# Tuning an antibody Fv against a TfoX C-terminal domain-containing protein

A leucine at the end of a helix, offering a hydrophobic side chain and a backbone open to hydrogen bonding, marks the site on this TfoX C-terminal domain-containing protein from Gammaproteobacteria. All structures and outcomes here are computed predictions, untested by experiment.

Target: MSNDLLLLKNLGKTSVLWLHAVGIRTVDELRNRGSAGAYMAVCARGFRTSKVLLYALEGALLNIHWNELTPQHKQALLAQARALAQEHEIAHKLR

Starting Fv: VH: QVQLVQSGAEVKKPGASVKVSCKASGYTYKNSRDHWVRQAPGQGLEWMGYIMEVYGHLKYNEKFKGKATMTSDTSASTAYMELSSLRSDDTAVYYCARDEYYYLGVEYWGQGTTVTVSS VL: DIVMTQSPSTLSASVGDRVTITCKASQSIYEYFAWYQQKPGKAPKLLISDRSKRPSGVPSRFSGSGSGTEFTLTISSLQPDDFATYFCQQNISSQWTFGQGTKLEIK

In silico complex, binder last:
């Protein structure tokens, strides 16, 4: 099993430390969590990030530079992140 | 399980074109990429490119730019690859293959489509 | 491009033999490689991914090892069904490249 997130495109020491902080330590764990899920987890920890992290994570999983994501792909990722944020808010209120 | 079923064998003359189809059945991930791989007689495997139509991604091996055109109809779960200006050295078996993430290896392959170009 | 070079090109062996096929990458691909088996007239079949992961239904006599630039496929006790051509592949890049193949023939 490949476990070195630093081998992935777009990811550097800082972004990998953020992923570790949210319990994502391997490529398989990042894949299972998905780019939007991982992004939202990092944001929820209070790390100061931008939507570029979301694109970087998706590009890392596809082995492309984040700037190679198409506009429609970026919009789909943002929609996924907003949906996860809304689900978290709803689940929190019901508890 | 995913199955990839390709269109049947084709015999063409030089200068013609051919369009090979690859229909997927079973569960399909939205971030899957449809790859095309060729194998000339007695030769190894050669990657041609991929399409990820849901998000508009398209990548060609430089060797096949201008020769191959890849398209997809996601509503029909079918990928297509068209070869233009066929030459005898385009004679090969053409496979479709599907991955979600390149590091996992490729578990899903079509049965192959033999394209024979003879004068 | 990342060039994958297999050796040997052809290997003759008998049922029960232990065989090893080697693949070298032109640059480090760490653990991002796969092995495939191909029988005449059939599509490639995945045997080993991500170093040593075997898909369901692949016999345990198949094992993979290596990292960086040198990788091996080992068949611990050759069976009649194992006579085929074997290919390695790098999958660290979205532009896949394959080894030229190793034909495993009955002696």
């Amino acid at each position: 099993m490949s476990n070195d997130l630093l081998l992935l495109k777009n990811l550097g020491k800082t972004s990998v430390l953020w992923l570790h902080a949210v319990g994502i330590r391997t490529v398989d764990e990042l894949r299972n969590r998905g780019s939007a899920g991982a992004y939202m987890a990092v944001c929820a920890r209070g790390f100061r990030t931008s939507k570029v992290l979301l694109y970087a994570l998706e590009g890392a999983l596809l082995n492309i530079h984040w700037n190679e994501l198409t506009p429609q792909h970026k919009q789909a990722l943002l929609a996924q992140a907003r949906a996860l944020a809304q689900e978290h808010e709803i689940a929190h209120k019901l508890r | 399980q995913v199955q990839l079923v390709q269109s049947g064998a084709e015999v063409k003359k030089p200068g013609a074109s051919v369009k090979v189809s690859c229909k997927a059945s079973g569960y399909t991930y939205k971030n899957s990429r449809d790859h095309w791989v060729r194998q000339a007689p007695g030769q190894g495997l050669e990657w041609m490119g991929y399409i990820m139509e849901v998000y508009g991604h398209l990548k060609y091996n430089e060797k096949f730019k201008g020769k191959a055109t890849m398209t997809s109809d996601t509503s029909a779960s079918t990928a297509y690859m068209e070869l233009s200006s066929l030459r005898s050295d385009d004679t090969a078996v053409y496979y479709c293959a599907r991955d979600e993430y390149y590091y996992l290896g490729v578990e899903y392959w079509g049965q192959g489509t033999t394209v024979t170009v003879s004068s | 491009d990342i060039v994958m070079t297999q050796s040997p090109s052809t290997l003759s062996a008998s049922v029960g033999d232990r065989v090893t096929i080697t693949c070298k990458a032109s640059q480090s691909i760490y653990e991002y490689f796969a092995w495939y088996q191909q029988k005449p007239g059939k599509a490639p079949k995945l045997l080993i991914s991500d170093r040593s992961k075997r898909p369901s239904g692949v016999p345990s006599r198949f094992s993979g090892s290596g990292s960086g630039t040198e990788f091996t496929l080992t068949i611990s006790s050759l069976q009649p069904d194992d006579f085929a051509t074997y290919f390695c592949q790098q999958n660290i890049s979205s532009q896949w490249t394959f080894g030229q193949g190793t034909k495993l023939e009955i002696k």

Numbering is sequential along each chain. The leucine is target L62, initially met by heavy-chain R33 and M52. Each mutant is compared with the template, the best design so far.

## 1. Light-chain E31D + R51Q

Light-chain E31D + R51Q ranks about level with the starting template. Either acid at position 31 only grazes the target's N-terminal region, and position 51 has no lasting contact before or after, so little appears to be at stake.

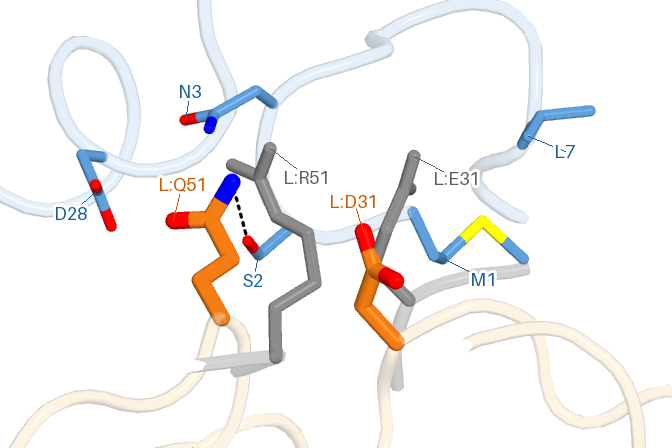
Light-chain E31D + R51Q near target M1, S2 and L7, with old side chains gray, new ones orange and target residues blue. Dashes in these pictures mark polar contacts in a single prediction; a bond that most other predictions lack is treated as absent in the text.

## 2. Light-chain Y30K + I92D

With light-chain Y30K + I92D, the modelled interface improves, and this becomes the template. Position 30 gives up packing against target L7, while position 92 in CDR-L3 trades a backbone hydrogen bond to target N63 for a salt bridge with K9. Light-chain E31 also gains bonds to both. Surrounding the target's lysine with acids plausibly helps, though neither mutation is tested alone.

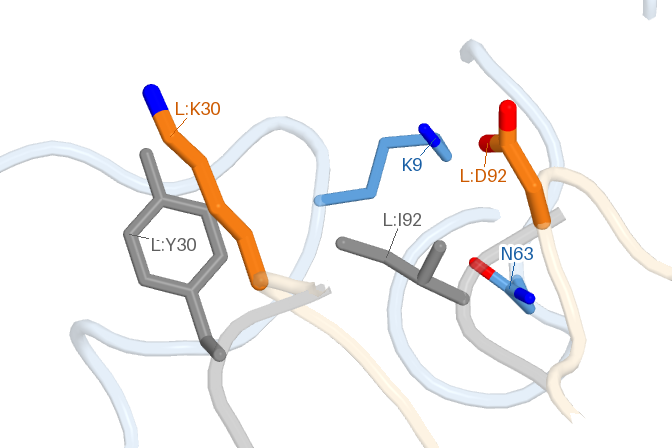
Light-chain Y30K + I92D with target K9 and N63, the old binder laid onto the new pose.

## 3. Heavy-chain Y50H + V54W

Heavy-chain Y50H + V54W ranks far worse. In CDR-H2, Y50 brushes target I64 and the V54 backbone hydrogen-bonds to target Q72; neither replacement holds a contact. Light-chain hydrogen bonds to target K9 and N63 also vanish, suggesting a disturbance beyond the mutated loop.

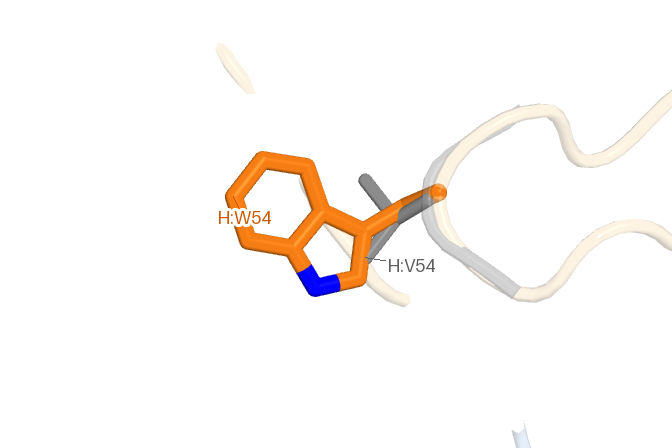
Heavy-chain V54W, with no target residue close enough to draw.

## 4. Heavy-chain H57I + Y101R

The predicted effect of heavy-chain H57I + Y101R is strongly negative. H57 lies against target L69, T70 and H73 and hydrogen-bonds to the last, which an isoleucine side chain cannot do. Y101 rests on target R31 and L61, whereas arginine finds no partner, perhaps repelled by R31. The pose shifts.

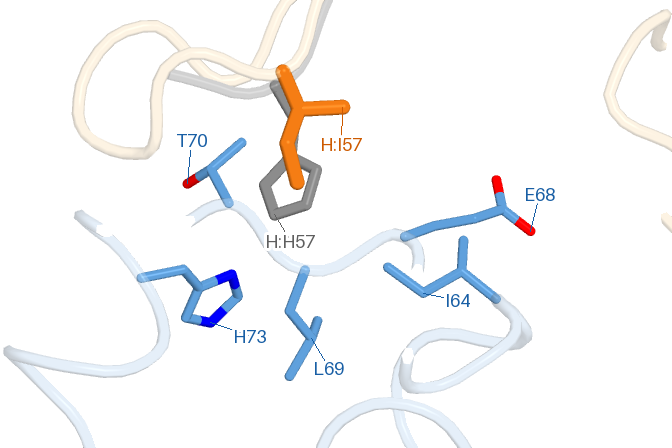
Heavy-chain H57I beside target L69, T70 and H73.

## 5. Heavy-chain Y102F + light-chain D50Q

The modelled interface deteriorates with heavy-chain Y102F + light-chain D50Q. Lacking its hydroxyl, the CDR-H3 ring moves from target N63 to the more hydrophobic L61. Light-chain position 50 loses its hydrogen bond to target S2, and light-chain E31 and N91 lose theirs to target N63. New packing apparently fails to compensate.

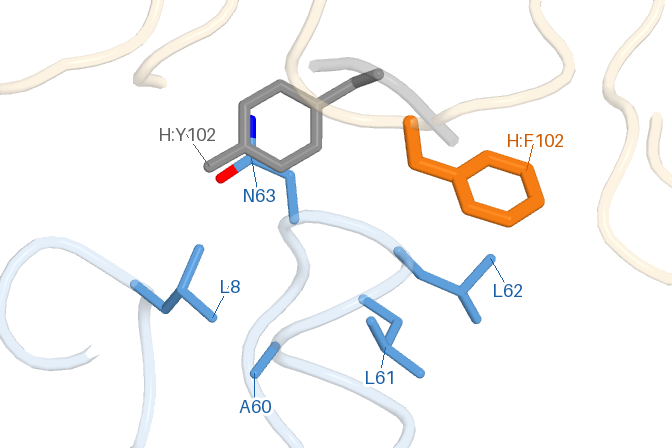
Heavy-chain Y102F near target L61 and N63.

## 6. Heavy-chain K59E + Y102F

Heavy-chain K59E + Y102F ranks far worse. The ring again leaves target N63, now for L61 and L62, and light-chain E31 loses its salt bridge with target K9. Heavy-chain K59 only skims target E68, but a glutamate there makes no stable contact and may be repelled.

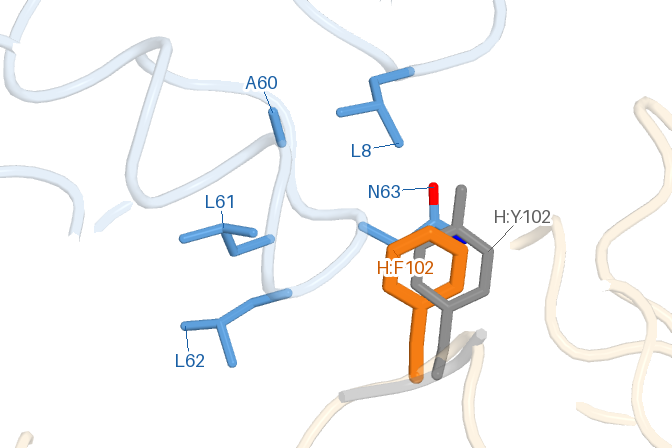
Heavy-chain Y102F alongside target L61, L62 and N63.

## 7. Heavy-chain V106M + light-chain E31F

Heavy-chain V106M + light-chain E31F ranks far better and becomes the template. Light-chain position 31 surrenders its bonds to target K9 and N63, and the phenylalanine settles against target D4, L8 and V27. Covering this largely hydrophobic patch may be worth more than an exposed salt bridge. Heavy-chain N31 also gains packing on target L62. Heavy-chain position 106 has no persistent contact in either form, though an indirect contribution remains possible.

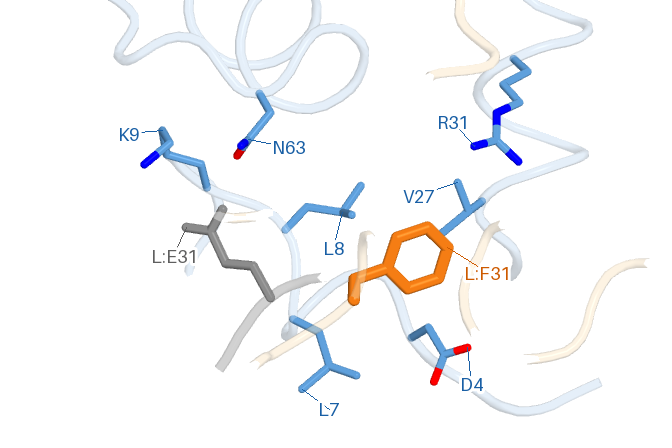
Light-chain E31F among target D4, L8, K9, V27 and N63.

## 8. Light-chain F31N + D50Y

Light-chain F31N + D50Y has a negative predicted effect. The small, polar asparagine leaves the hydrophobic patch and merely grazes target L7, consistent with the ring being useful. Y50 reaches target M1 and removes a like-charge pairing with D28, but sacrifices the salt bridge to target R31.

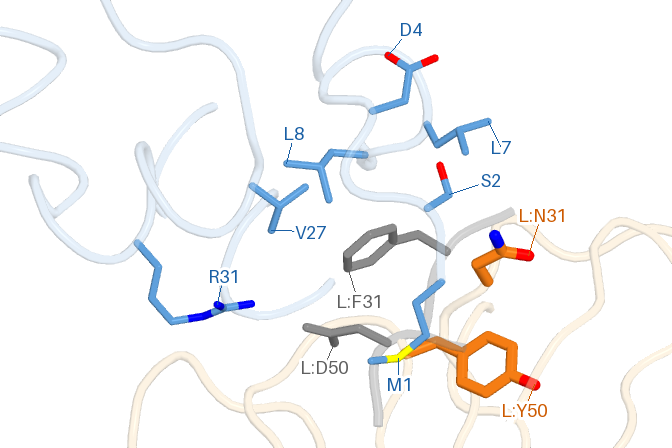
Light-chain F31N + D50Y with target M1, L7, L8, V27 and R31.

## 9. Heavy-chain Y102F + L104W

Under heavy-chain Y102F + L104W, the modelled interface deteriorates. In this template, Y102 lies against target R31, E58, L61 and L62 and hydrogen-bonds to E58. Phenylalanine retains only the packing and backbone bond with R31, so the hydroxyl may anchor the ring. The bulkier W104 exchanges target L62 for V27, R31 and L61, possibly crowding its CDR-H3 neighbours.

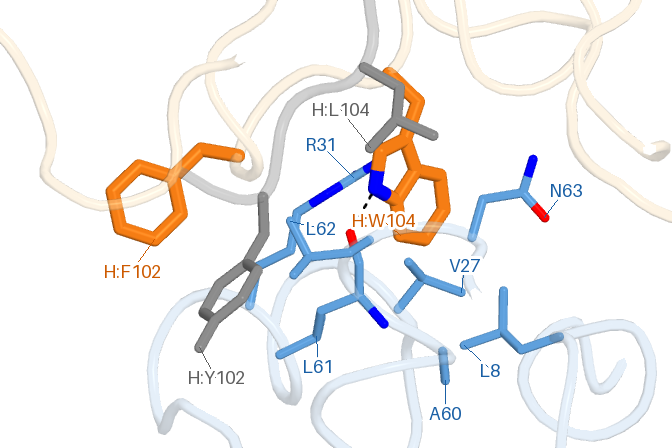
Heavy-chain Y102F + L104W near target V27, R31, L61 and L62.

## 10. Heavy-chain Y55T + Y102W

Heavy-chain Y55T + Y102W ranks far worse. The template's Y55 rests on target H73 and A76 and hydrogen-bonds to Q80. Threonine may be too short for that role, and tryptophan too large to replace Y102. The mutant cannot be placed reliably, however, so no new contacts can confirm this.

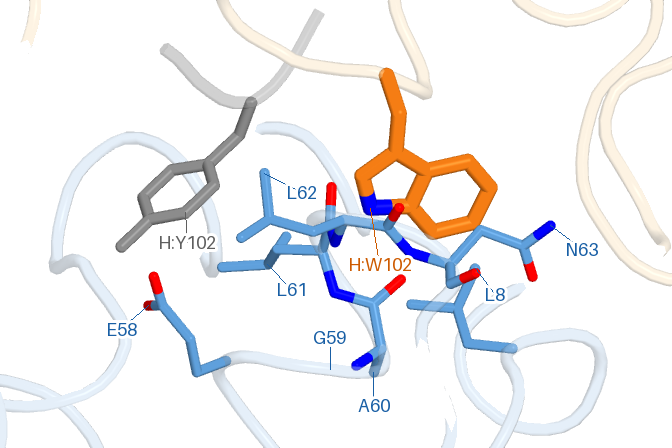
Heavy-chain Y102W laid onto the earlier design's pose, near target E58, L61 and L62.

## 11. Heavy-chain Y50M + light-chain R51V

For heavy-chain Y50M + light-chain R51V, the predicted effect is negative. Light-chain R51, idle in the starting design, now forms a salt bridge with target D4 that valine cannot keep. This may explain why replacing it is tolerated in mutant 1 but not here, although heavy-chain M50 also loses a glancing contact with target I64.

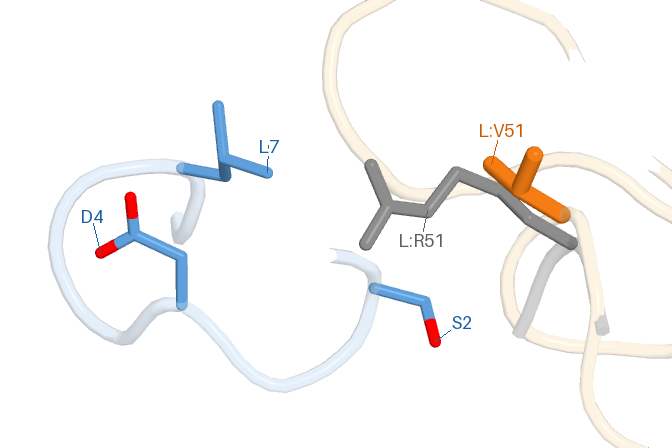
Light-chain R51V beside target S2, D4 and L7.

## 12. Heavy-chain Y55F + light-chain Y32F

Heavy-chain Y55F + light-chain Y32F leaves the ranking essentially unchanged, and the template stays. Hydrogen bonds to target Q80 and the A60 backbone disappear, but F55 still covers target H73 and A76, and F32 target L8 and N63. The rings seem to matter more than their hydroxyls, though new bonds from heavy-chain Y101 may offset a loss.

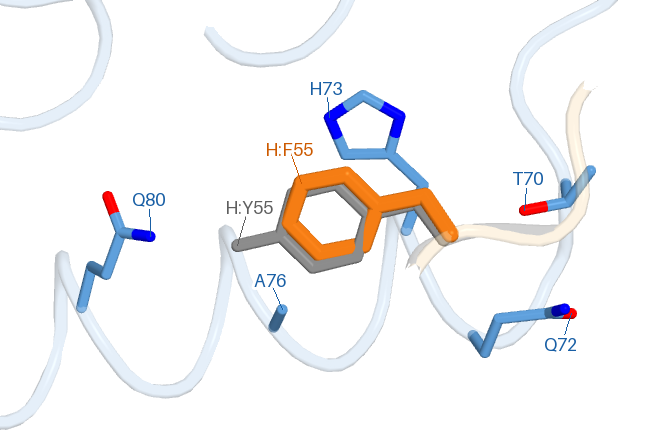
Heavy-chain Y55F with target H73, A76 and Q80.

## 13. Heavy-chain N31R + Y103F

The predicted effect of heavy-chain N31R + Y103F is about neutral, and neither mutation is kept. The new arginine leaves target L62 for a salt bridge with E58 and a hydrogen bond to Q80, while F103 preserves packing against target R31. The contacts do not explain why the added bonds bring no gain.

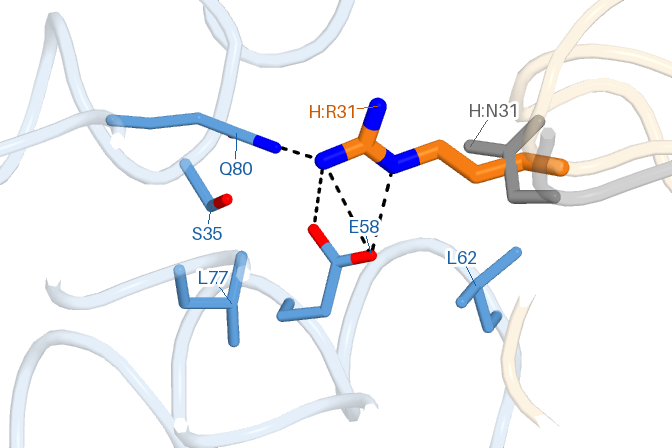
Heavy-chain N31R near target E58, L62 and Q80.

## 14. Heavy-chain R33V + Y101H

With heavy-chain R33V + Y101H, the modelled interface deteriorates. R33 in CDR-H1 lies along target L62 and hydrogen-bonds to its backbone; valine does neither. Histidine at 101 loses the tyrosine's bond to the backbone of target R31. Both replacements probably lack the necessary reach.

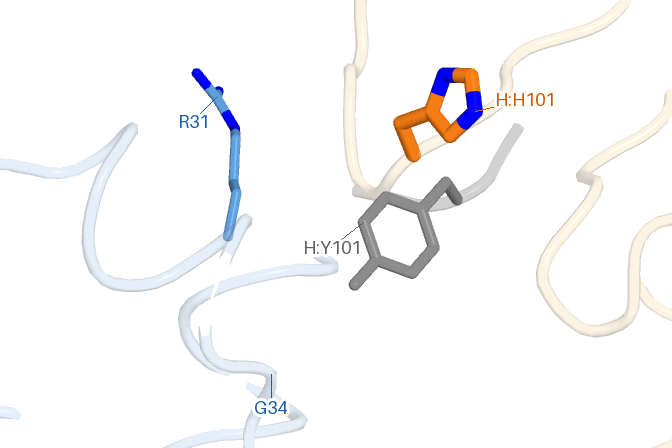
Heavy-chain Y101H beside target R31 and G34.

## 15. Heavy-chain R33M + Y55F

Heavy-chain R33M + Y55F ranks far worse. No dependable pose emerges, leaving the new contacts unknown. Because Y55F is tolerated in mutant 12, suspicion falls on R33M: methionine is long but cannot donate arginine's hydrogen bond to the target L62 backbone. A combined effect is also possible.

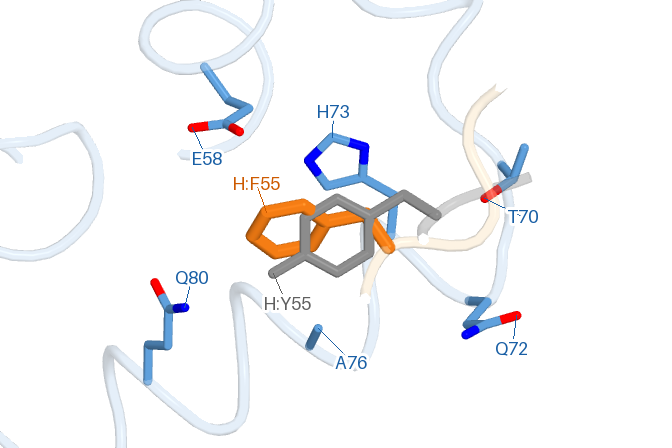
Heavy-chain Y55F shown with target T70, H73, A76 and Q80.

## The best design and what the target wants

Mutant 7 is the best overall and ranks far better than the start. It carries heavy-chain V106M and light-chain Y30K + E31F + I92D.

Final Fv: VH: QVQLVQSGAEVKKPGASVKVSCKASGYTYKNSRDHWVRQAPGQGLEWMGYIMEVYGHLKYNEKFKGKATMTSDTSASTAYMELSSLRSDDTAVYYCARDEYYYLGMEYWGQGTTVTVSS VL: DIVMTQSPSTLSASVGDRVTITCKASQSIKFYFAWYQQKPGKAPKLLISDRSKRPSGVPSRFSGSGSGTEFTLTISSLQPDDFATYFCQQNDSSQWTFGQGTKLEIK

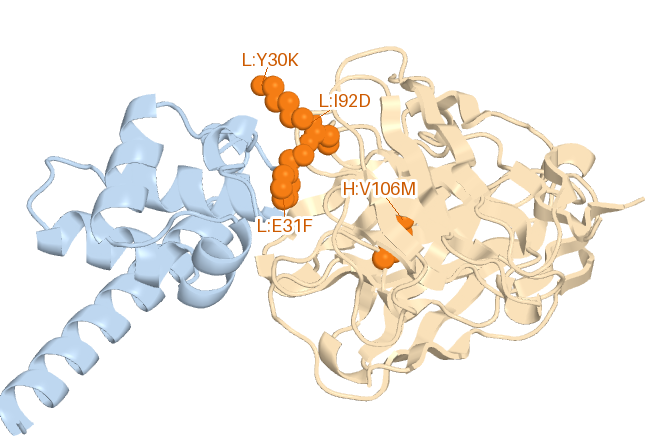
The final complex, target pale blue and binder pale orange, with side chains that differ from the start as orange spheres.

Since the mutations come in pairs, individual preferences are inferred. On the heavy chain, the predictions favor arginine at 33 to reach the target L62 backbone, an aromatic ring at 55 over target H73 and A76, and histidine at 57 bonding to H73. Tyrosines at 101 and 102 supply packing and hydrogen bonds around target R31 and E58.

On the light chain, they favor a hydrophobic ring at 31 against target L8 and V27, another ring at 32, and complementary charges: D50, R51 and K53 opposite target R31, D4 and D28, respectively. K30 and D92 are retained, ending with packing on target L7 and a backbone bond to target N63.

The predictions disfavor shortening the main contact residues, removing the CDR-L2 salt bridges, replacing heavy-chain Y50 or Y102, making heavy-chain 59 acidic, and placing tryptophan at heavy-chain 54 or 104.